Mutations in a nanobody designed against a glutaredoxin-like protein

The target was a glutaredoxin-like protein with the sequence: MSNHVTLYTTTWCPFCQRLTKALDRTNTPYTNIDVEQDLDAAAWVESVNDGNRVVPTVKYSDGTHATNPPASEVRRKLEELSS

The starting binder, a nanobody numbered sequentially along its chain, was: QVQLVESGGGLVQAGGSLRLSCAVSGRISSSNDMGWFRQAPGKEREFVATISGIGGSTLYADSVKGRFTISRDTAKNMVFLQMNSLKIEDTALYYCAVGKLLRTPYGNLAIANVYWGQGTQVTVSS

Folding the sequences together gives this model.
């Protein structure tokens, strides 16, 4: 199982919840990391957001990242990474 | 440096109303965004409402739309939550929050760097 998509979220963030619900609705596979429970994950998020802990942040298996992309963009990128 | 103190919680019968207040002390920019979150026993903290610092636009959780109203008094550094038509499921510890709403290149919102208050208890009884 290849994890192409990792979401960095918090449990209380409505924008995170909207994104995960949209991905779940289309059965889009992803790993979710709660940045309040994982200090290394929080540090990475800060490193790619000018020092700010911004949620949701998405990391892709090719090393790229995106800040709250729409679920359709996540699916498009996943198809690209799976081929 | 930033402190948030909530007040106005209490015990109220279902169908009733409460008004929560949050006093913010310390230096914050008028562009900072403010909001309310809540946490019921055994559940994770969840979003209730937010009001942007610039423009004053509001956003509500679906579960509270039409019943709750967020407002702010920028001169006094206060944010308020008017809660009407309260339901038993609204019982929770209510937290005031200050943070930064960011617009993404996709036109969506993200949030960063949230400060929390200690919370005020709201208990809705039948």

All structures and changes in binding described here were computed, and none was measured.

N108P+L109D likely made the nanobody a much looser binder than the starting design. In the binder's CDR3 loop, N108 had rested against target N68 and hydrogen-bonded to its backbone, while L109 had packed against target F15 and made its own backbone hydrogen bond to N68. The variant could not be placed reliably on the target. Proline lacks asparagine's side-chain amide, and aspartate is a poor partner for a phenyl ring, so either mutation could have been responsible.

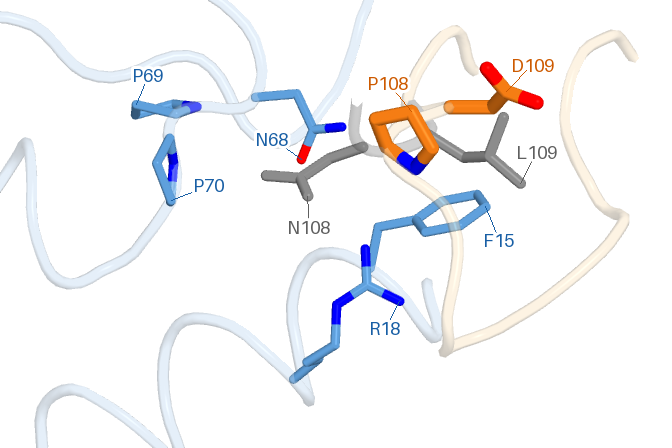
N108P+L109D is shown with the old side chains in gray, the new ones in orange, and target F15, R18, N68, P69 and P70 in blue. Only one of the repeated predictions is pictured each time, with dashes for its possible hydrogen bonds; the text follows the consensus of the predictions, so the two can differ.

If A112D was applied to the starting design, binding was predicted to fall sharply. Binder A112, also in CDR3, had lain against target V54, and no dependable binding arrangement emerged with aspartate there. A carboxylate beside valine would probably lose some of its surrounding water and gain little in return.

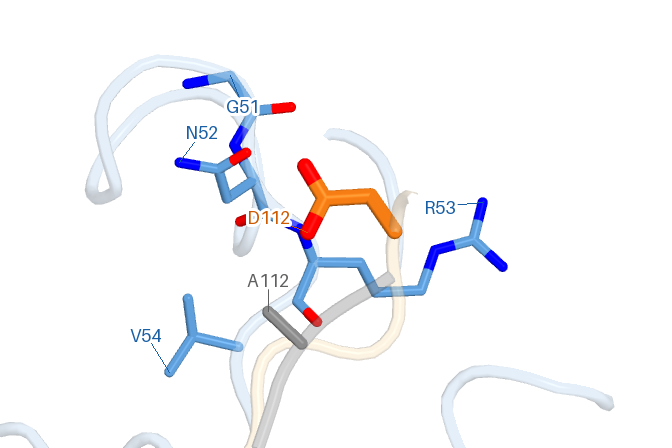
A112D is overlaid on the earlier design's pose, beside target G51, N52, R53 and V54.

When introduced into the starting design, L59F+L109V greatly impaired predicted binding. Both binder leucines, L59 in CDR2 and L109 in CDR3, had contacted target F15. F59 made no lasting contact with the target, whereas V109 kept both the F15 contact and the backbone hydrogen bond to target N68. Poorer packing around F15 was a plausible cause, although neither mutation was tested alone.

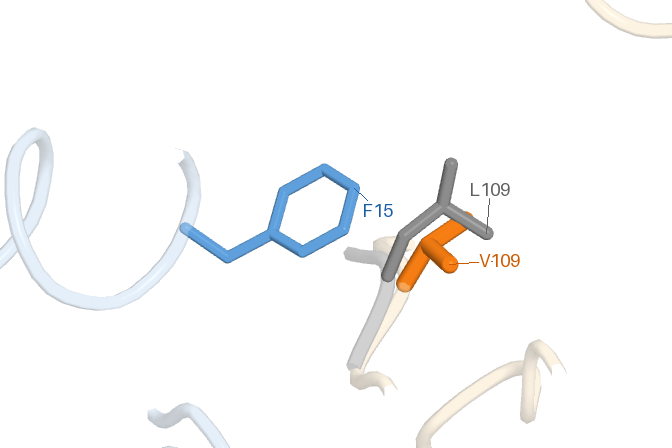
L109V is shown with target F15.

A110L likely left the binder far looser than the starting design. Binder A110, in CDR3, had only grazed target F15, V54, V55, P56 and T67, and the leucine variant had no well-defined position on the target. Such slight contact with many neighbors suggested a confined space, with room for a methyl group but not for leucine.

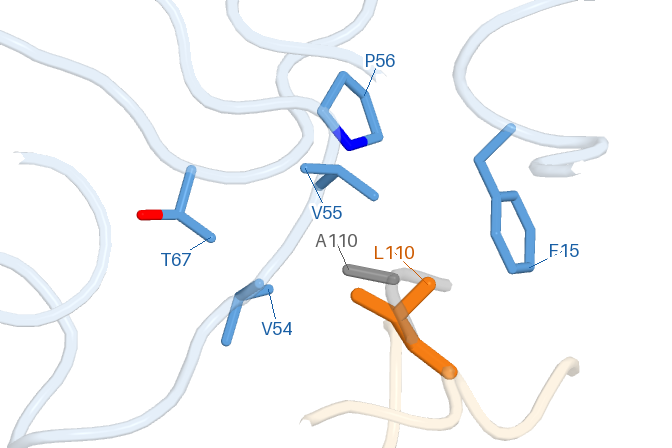
A110L is shown among target F15, V54, V55, P56 and T67.

With Y106L applied to the starting design, binding was expected to drop steeply. The CDR3 tyrosine had lain across target P69, P70 and E73, and the modelled complex became uncertain with leucine in its place. Aromatic rings often stack well on prolines, but this variant alone could not distinguish a need for the ring from a poor fit of leucine.

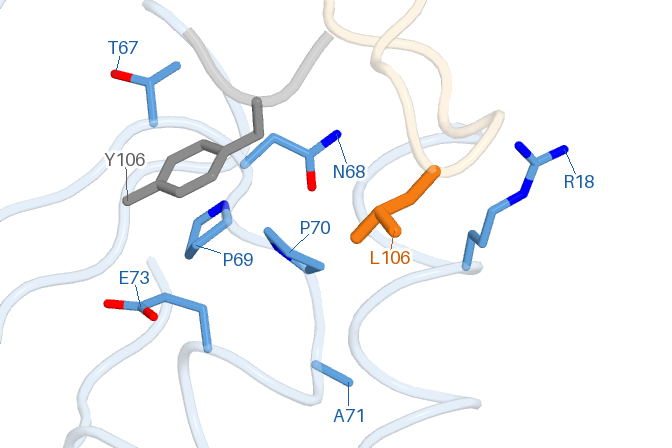
Y106L is overlaid on the earlier design's pose, near target residues including P69, P70 and E73.

Introduced into the starting design, P105S+A112Y improved predicted binding, and this variant became the best design so far. Binder position 105, in CDR3, had no persistent target contact as either proline or serine. Y112 retained the contact with target V54 and also reached target N52, while binder N113 lost its packing against N52 and its hydrogen bonds to N52 and the backbone of target R53. The broader surface of tyrosine may have outweighed those losses, although a contribution from S105 could not be excluded.

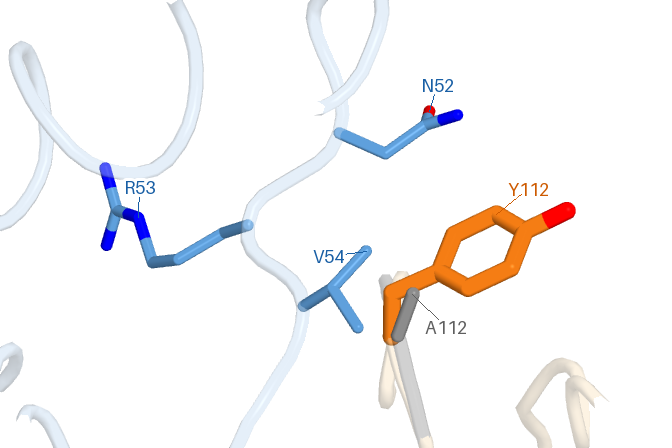
A112Y is shown with target N52, R53 and V54.

Y106S+Y112S likely produced a much looser binder than the best design so far. Binder Y106 had covered target P69, P70 and E73, and binder Y112 had covered target N52 and V54. With small, polar serines at both positions, no trustworthy complex was obtained. Reduced packing surface was a possible cause, but the effect could not be assigned to either site.

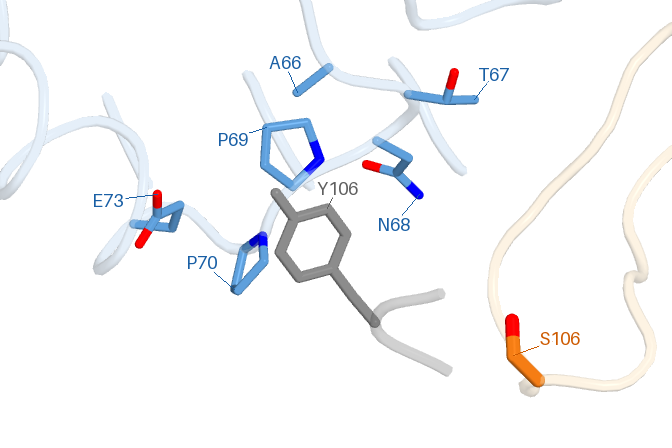
Y106S is overlaid on the earlier design's pose, alongside target A66 to P70 and E73.

If A110G was applied to the best design so far, computed binding went down markedly. Binder G110 still brushed target F15, V54 and V55 but no longer reached P56 or T67. Removing the methyl group may have left a gap or made CDR3 more flexible. Together with A110L, this suggested that alanine was close to the size the site could best accommodate.

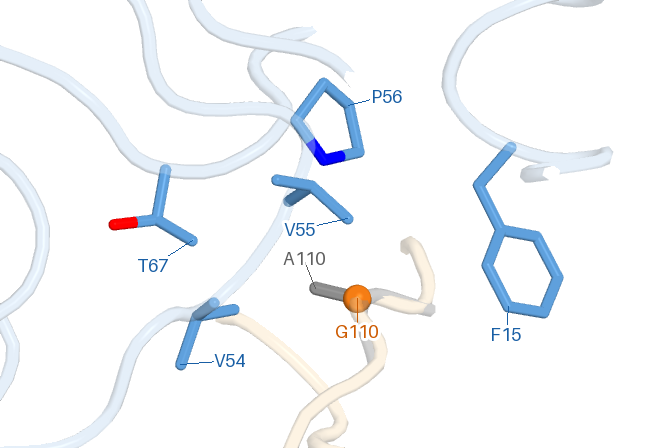
A110G is shown among target F15, V54, V55, P56 and T67.

When introduced into the best design so far, N113L greatly improved predicted binding, and it was carried forward with S105 and Y112. Binder N113, in CDR3, had by then only a glancing contact with target N52, whereas leucine packed against target W12. Binder V114 lost its contact with W12, and framework residue F47 gained a hydrogen bond between its backbone and that of W12. The gain probably came from exchanging a polar side chain that had lost its hydrogen bonds for a nonpolar one suited to the indole ring.

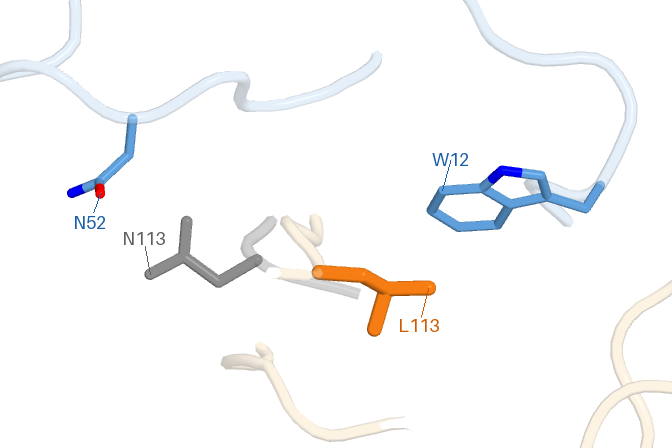
N113L is shown with target W12 and N52.

L59P+Y112K likely made the binder far looser than the new best design. Binder P59 did not maintain the contact that leucine had made with target F15, and K112 still met target N52 but lost V54. Target W12 also lost its backbone hydrogen bond to binder F47 and its packing with binder I111. Proline may have distorted CDR2, and lysine may have been a poor substitute for a ring beside valine, but their effects were not separated.

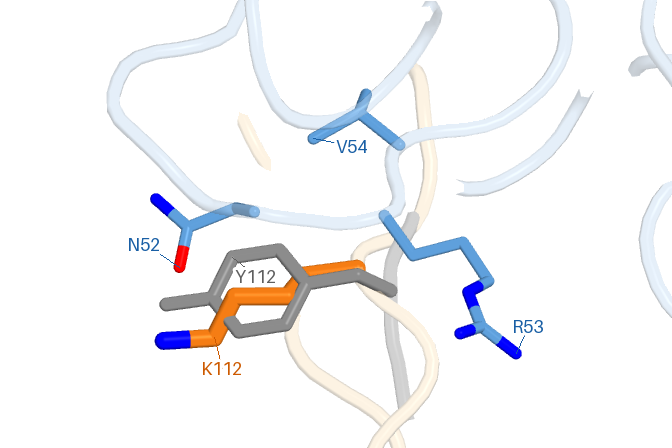
Y112K is shown with target N52, R53 and V54.

With I111Y applied to the best design so far, binding was predicted to decline steeply. Binder I111, in CDR3, had packed against target W12 and F15 and formed a main-chain hydrogen bond with target V55. Tyrosine preserved all of these, so the contacts did not explain the result. Its larger, hydroxyl-bearing ring may simply have fitted less well against these aromatic residues.

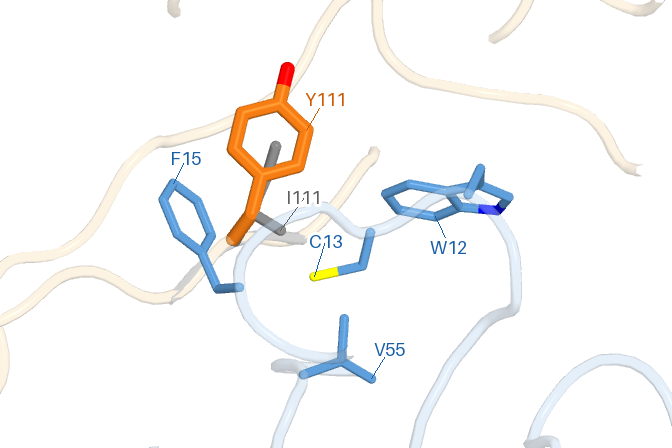
I111Y is shown with target W12, C13, F15 and V55.

Introducing T104G into the best design so far had no appreciable effect on predicted binding, and the mutation was not kept. Binder T104, in CDR3, had rested on target T67, which glycine scarcely reached, while binder Y106 gained a hydrogen bond to target E73. Either these changes offset each other or the threonine contact had contributed little.

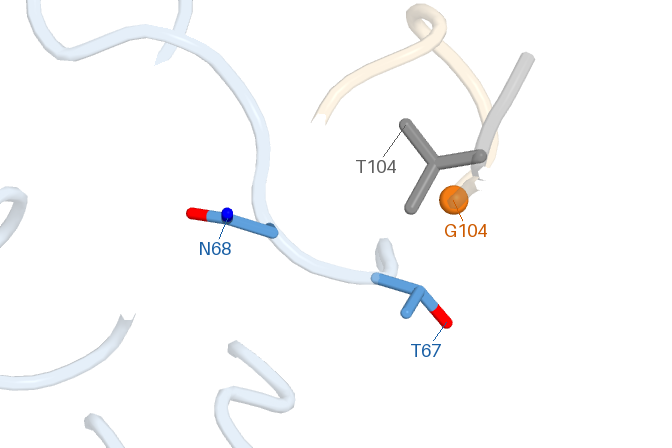
T104G is shown with target T67 and N68.

G99L likely made the nanobody a tighter binder than the best design so far, and it was retained. Neither glycine nor leucine at this CDR3 position was in sustained contact with the target, and the backbone hydrogen bond between binder F47 and target W12 disappeared. The contacts therefore did not account for the gain. Leucine might have steadied the loop by restricting its backbone or by packing within the nanobody.

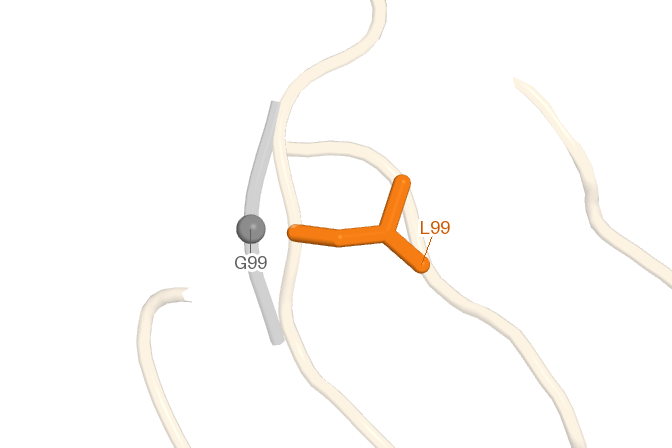
G99L is shown with no target residue near enough to be drawn.

If Y112F was applied to the best design so far, now carrying L99, predicted binding stayed about level, and tyrosine was kept. In that design binder Y112 lay against target N52, R53 and V54, and phenylalanine maintained the contacts with N52 and V54. The hydroxyl group and the R53 contact thus appeared dispensable, leaving the ring as the probable useful feature.

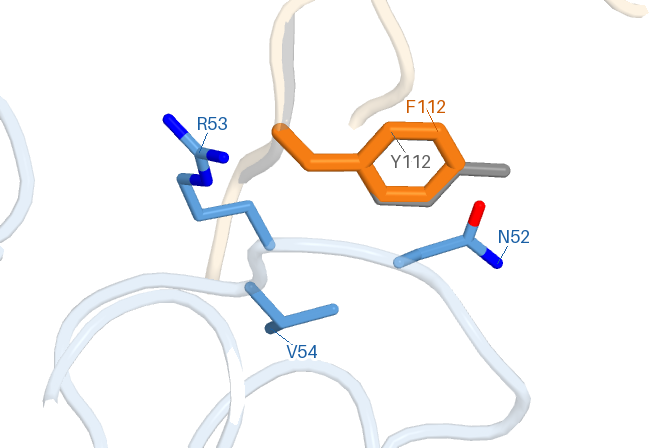
Y112F is shown with target N52, R53 and V54.

When introduced into the same design, Y112E severely impaired predicted binding. Binder E112 contacted target N52, R53 and V54 just as tyrosine had, so no lost contact explained the drop. As with A112D, a charge near V54 was probably costly, and the neighboring target arginine did not appear to compensate.

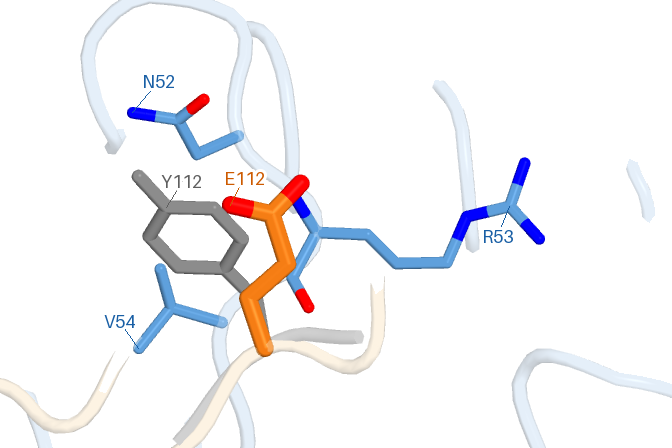
Y112E is shown with target N52, R53 and V54.

Y106G likely left the binder neither tighter nor looser than the best design so far, and it was not adopted. Glycine gave up the packing of binder Y106 against target P69, P70 and E73 and made no stable contact in its place. The ring was therefore apparently unnecessary in this design, and its loss alone was an incomplete explanation for Y106L and Y106S+Y112S. The mutations acquired since may have reduced reliance on it, or glycine may have allowed a loop shape that leucine and serine did not.

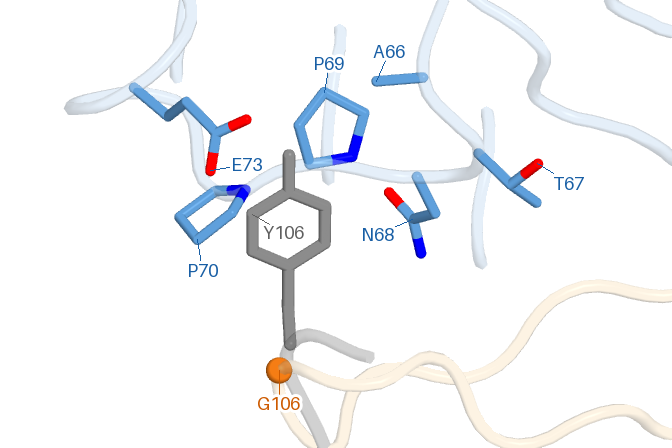
Y106G is shown alongside target A66 to P70 and E73.

The best design overall carried G99L+P105S+A112Y+N113L. It was predicted to bind much more tightly than the starting design, and its interface was modelled with confidence.

Its sequence was: QVQLVESGGGLVQAGGSLRLSCAVSGRISSSNDMGWFRQAPGKEREFVATISGIGGSTLYADSVKGRFTISRDTAKNMVFLQMNSLKIEDTALYYCAVLKLLRTSYGNLAIYLVYWGQGTQVTVSS

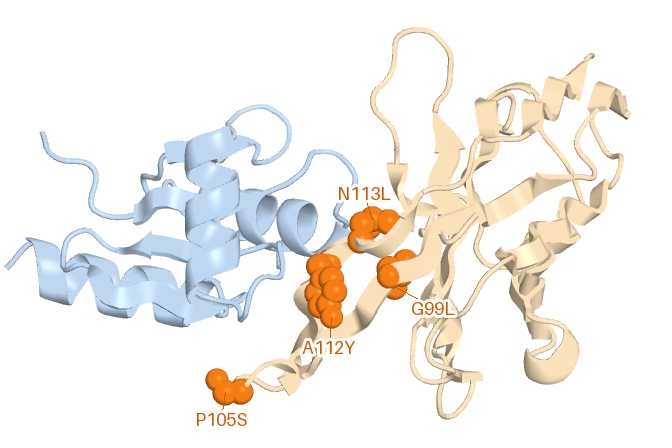
The whole final complex is shown with the target in pale blue, the binder in pale orange, and the side chains that differ from the start as orange spheres.

Taken together, the predictions favored nonpolar coverage of target W12 and F15. W12 was surrounded by binder framework residues F37, R45 and W116 and by I111 and L113 of CDR3, with leucine strongly preferred to asparagine at 113. F15 was met by binder L59, L101, L109 and I111, and every variant that altered this aliphatic group fared much worse. Hydrogen bonds from binder N108 and L109 to target N68, and from binder I111 to target V55, accompanied the packing.

Elsewhere in the binder, the predictions favored alanine at 110, an aromatic ring at 112 against target N52 and V54, and leucine over glycine at 99, away from direct contact. Positions 104 and 106 each tolerated glycine in the designs where it was tried. The predictions argued against acidic residues at 112, leucine or glycine at 110, tyrosine at 111 and, at least in the starting design, leucine at 106. Lysine or serine at 112, serine at 106 and the replacements at 59, 108 and 109 also appeared unfavorable, although these were tested only in pairs.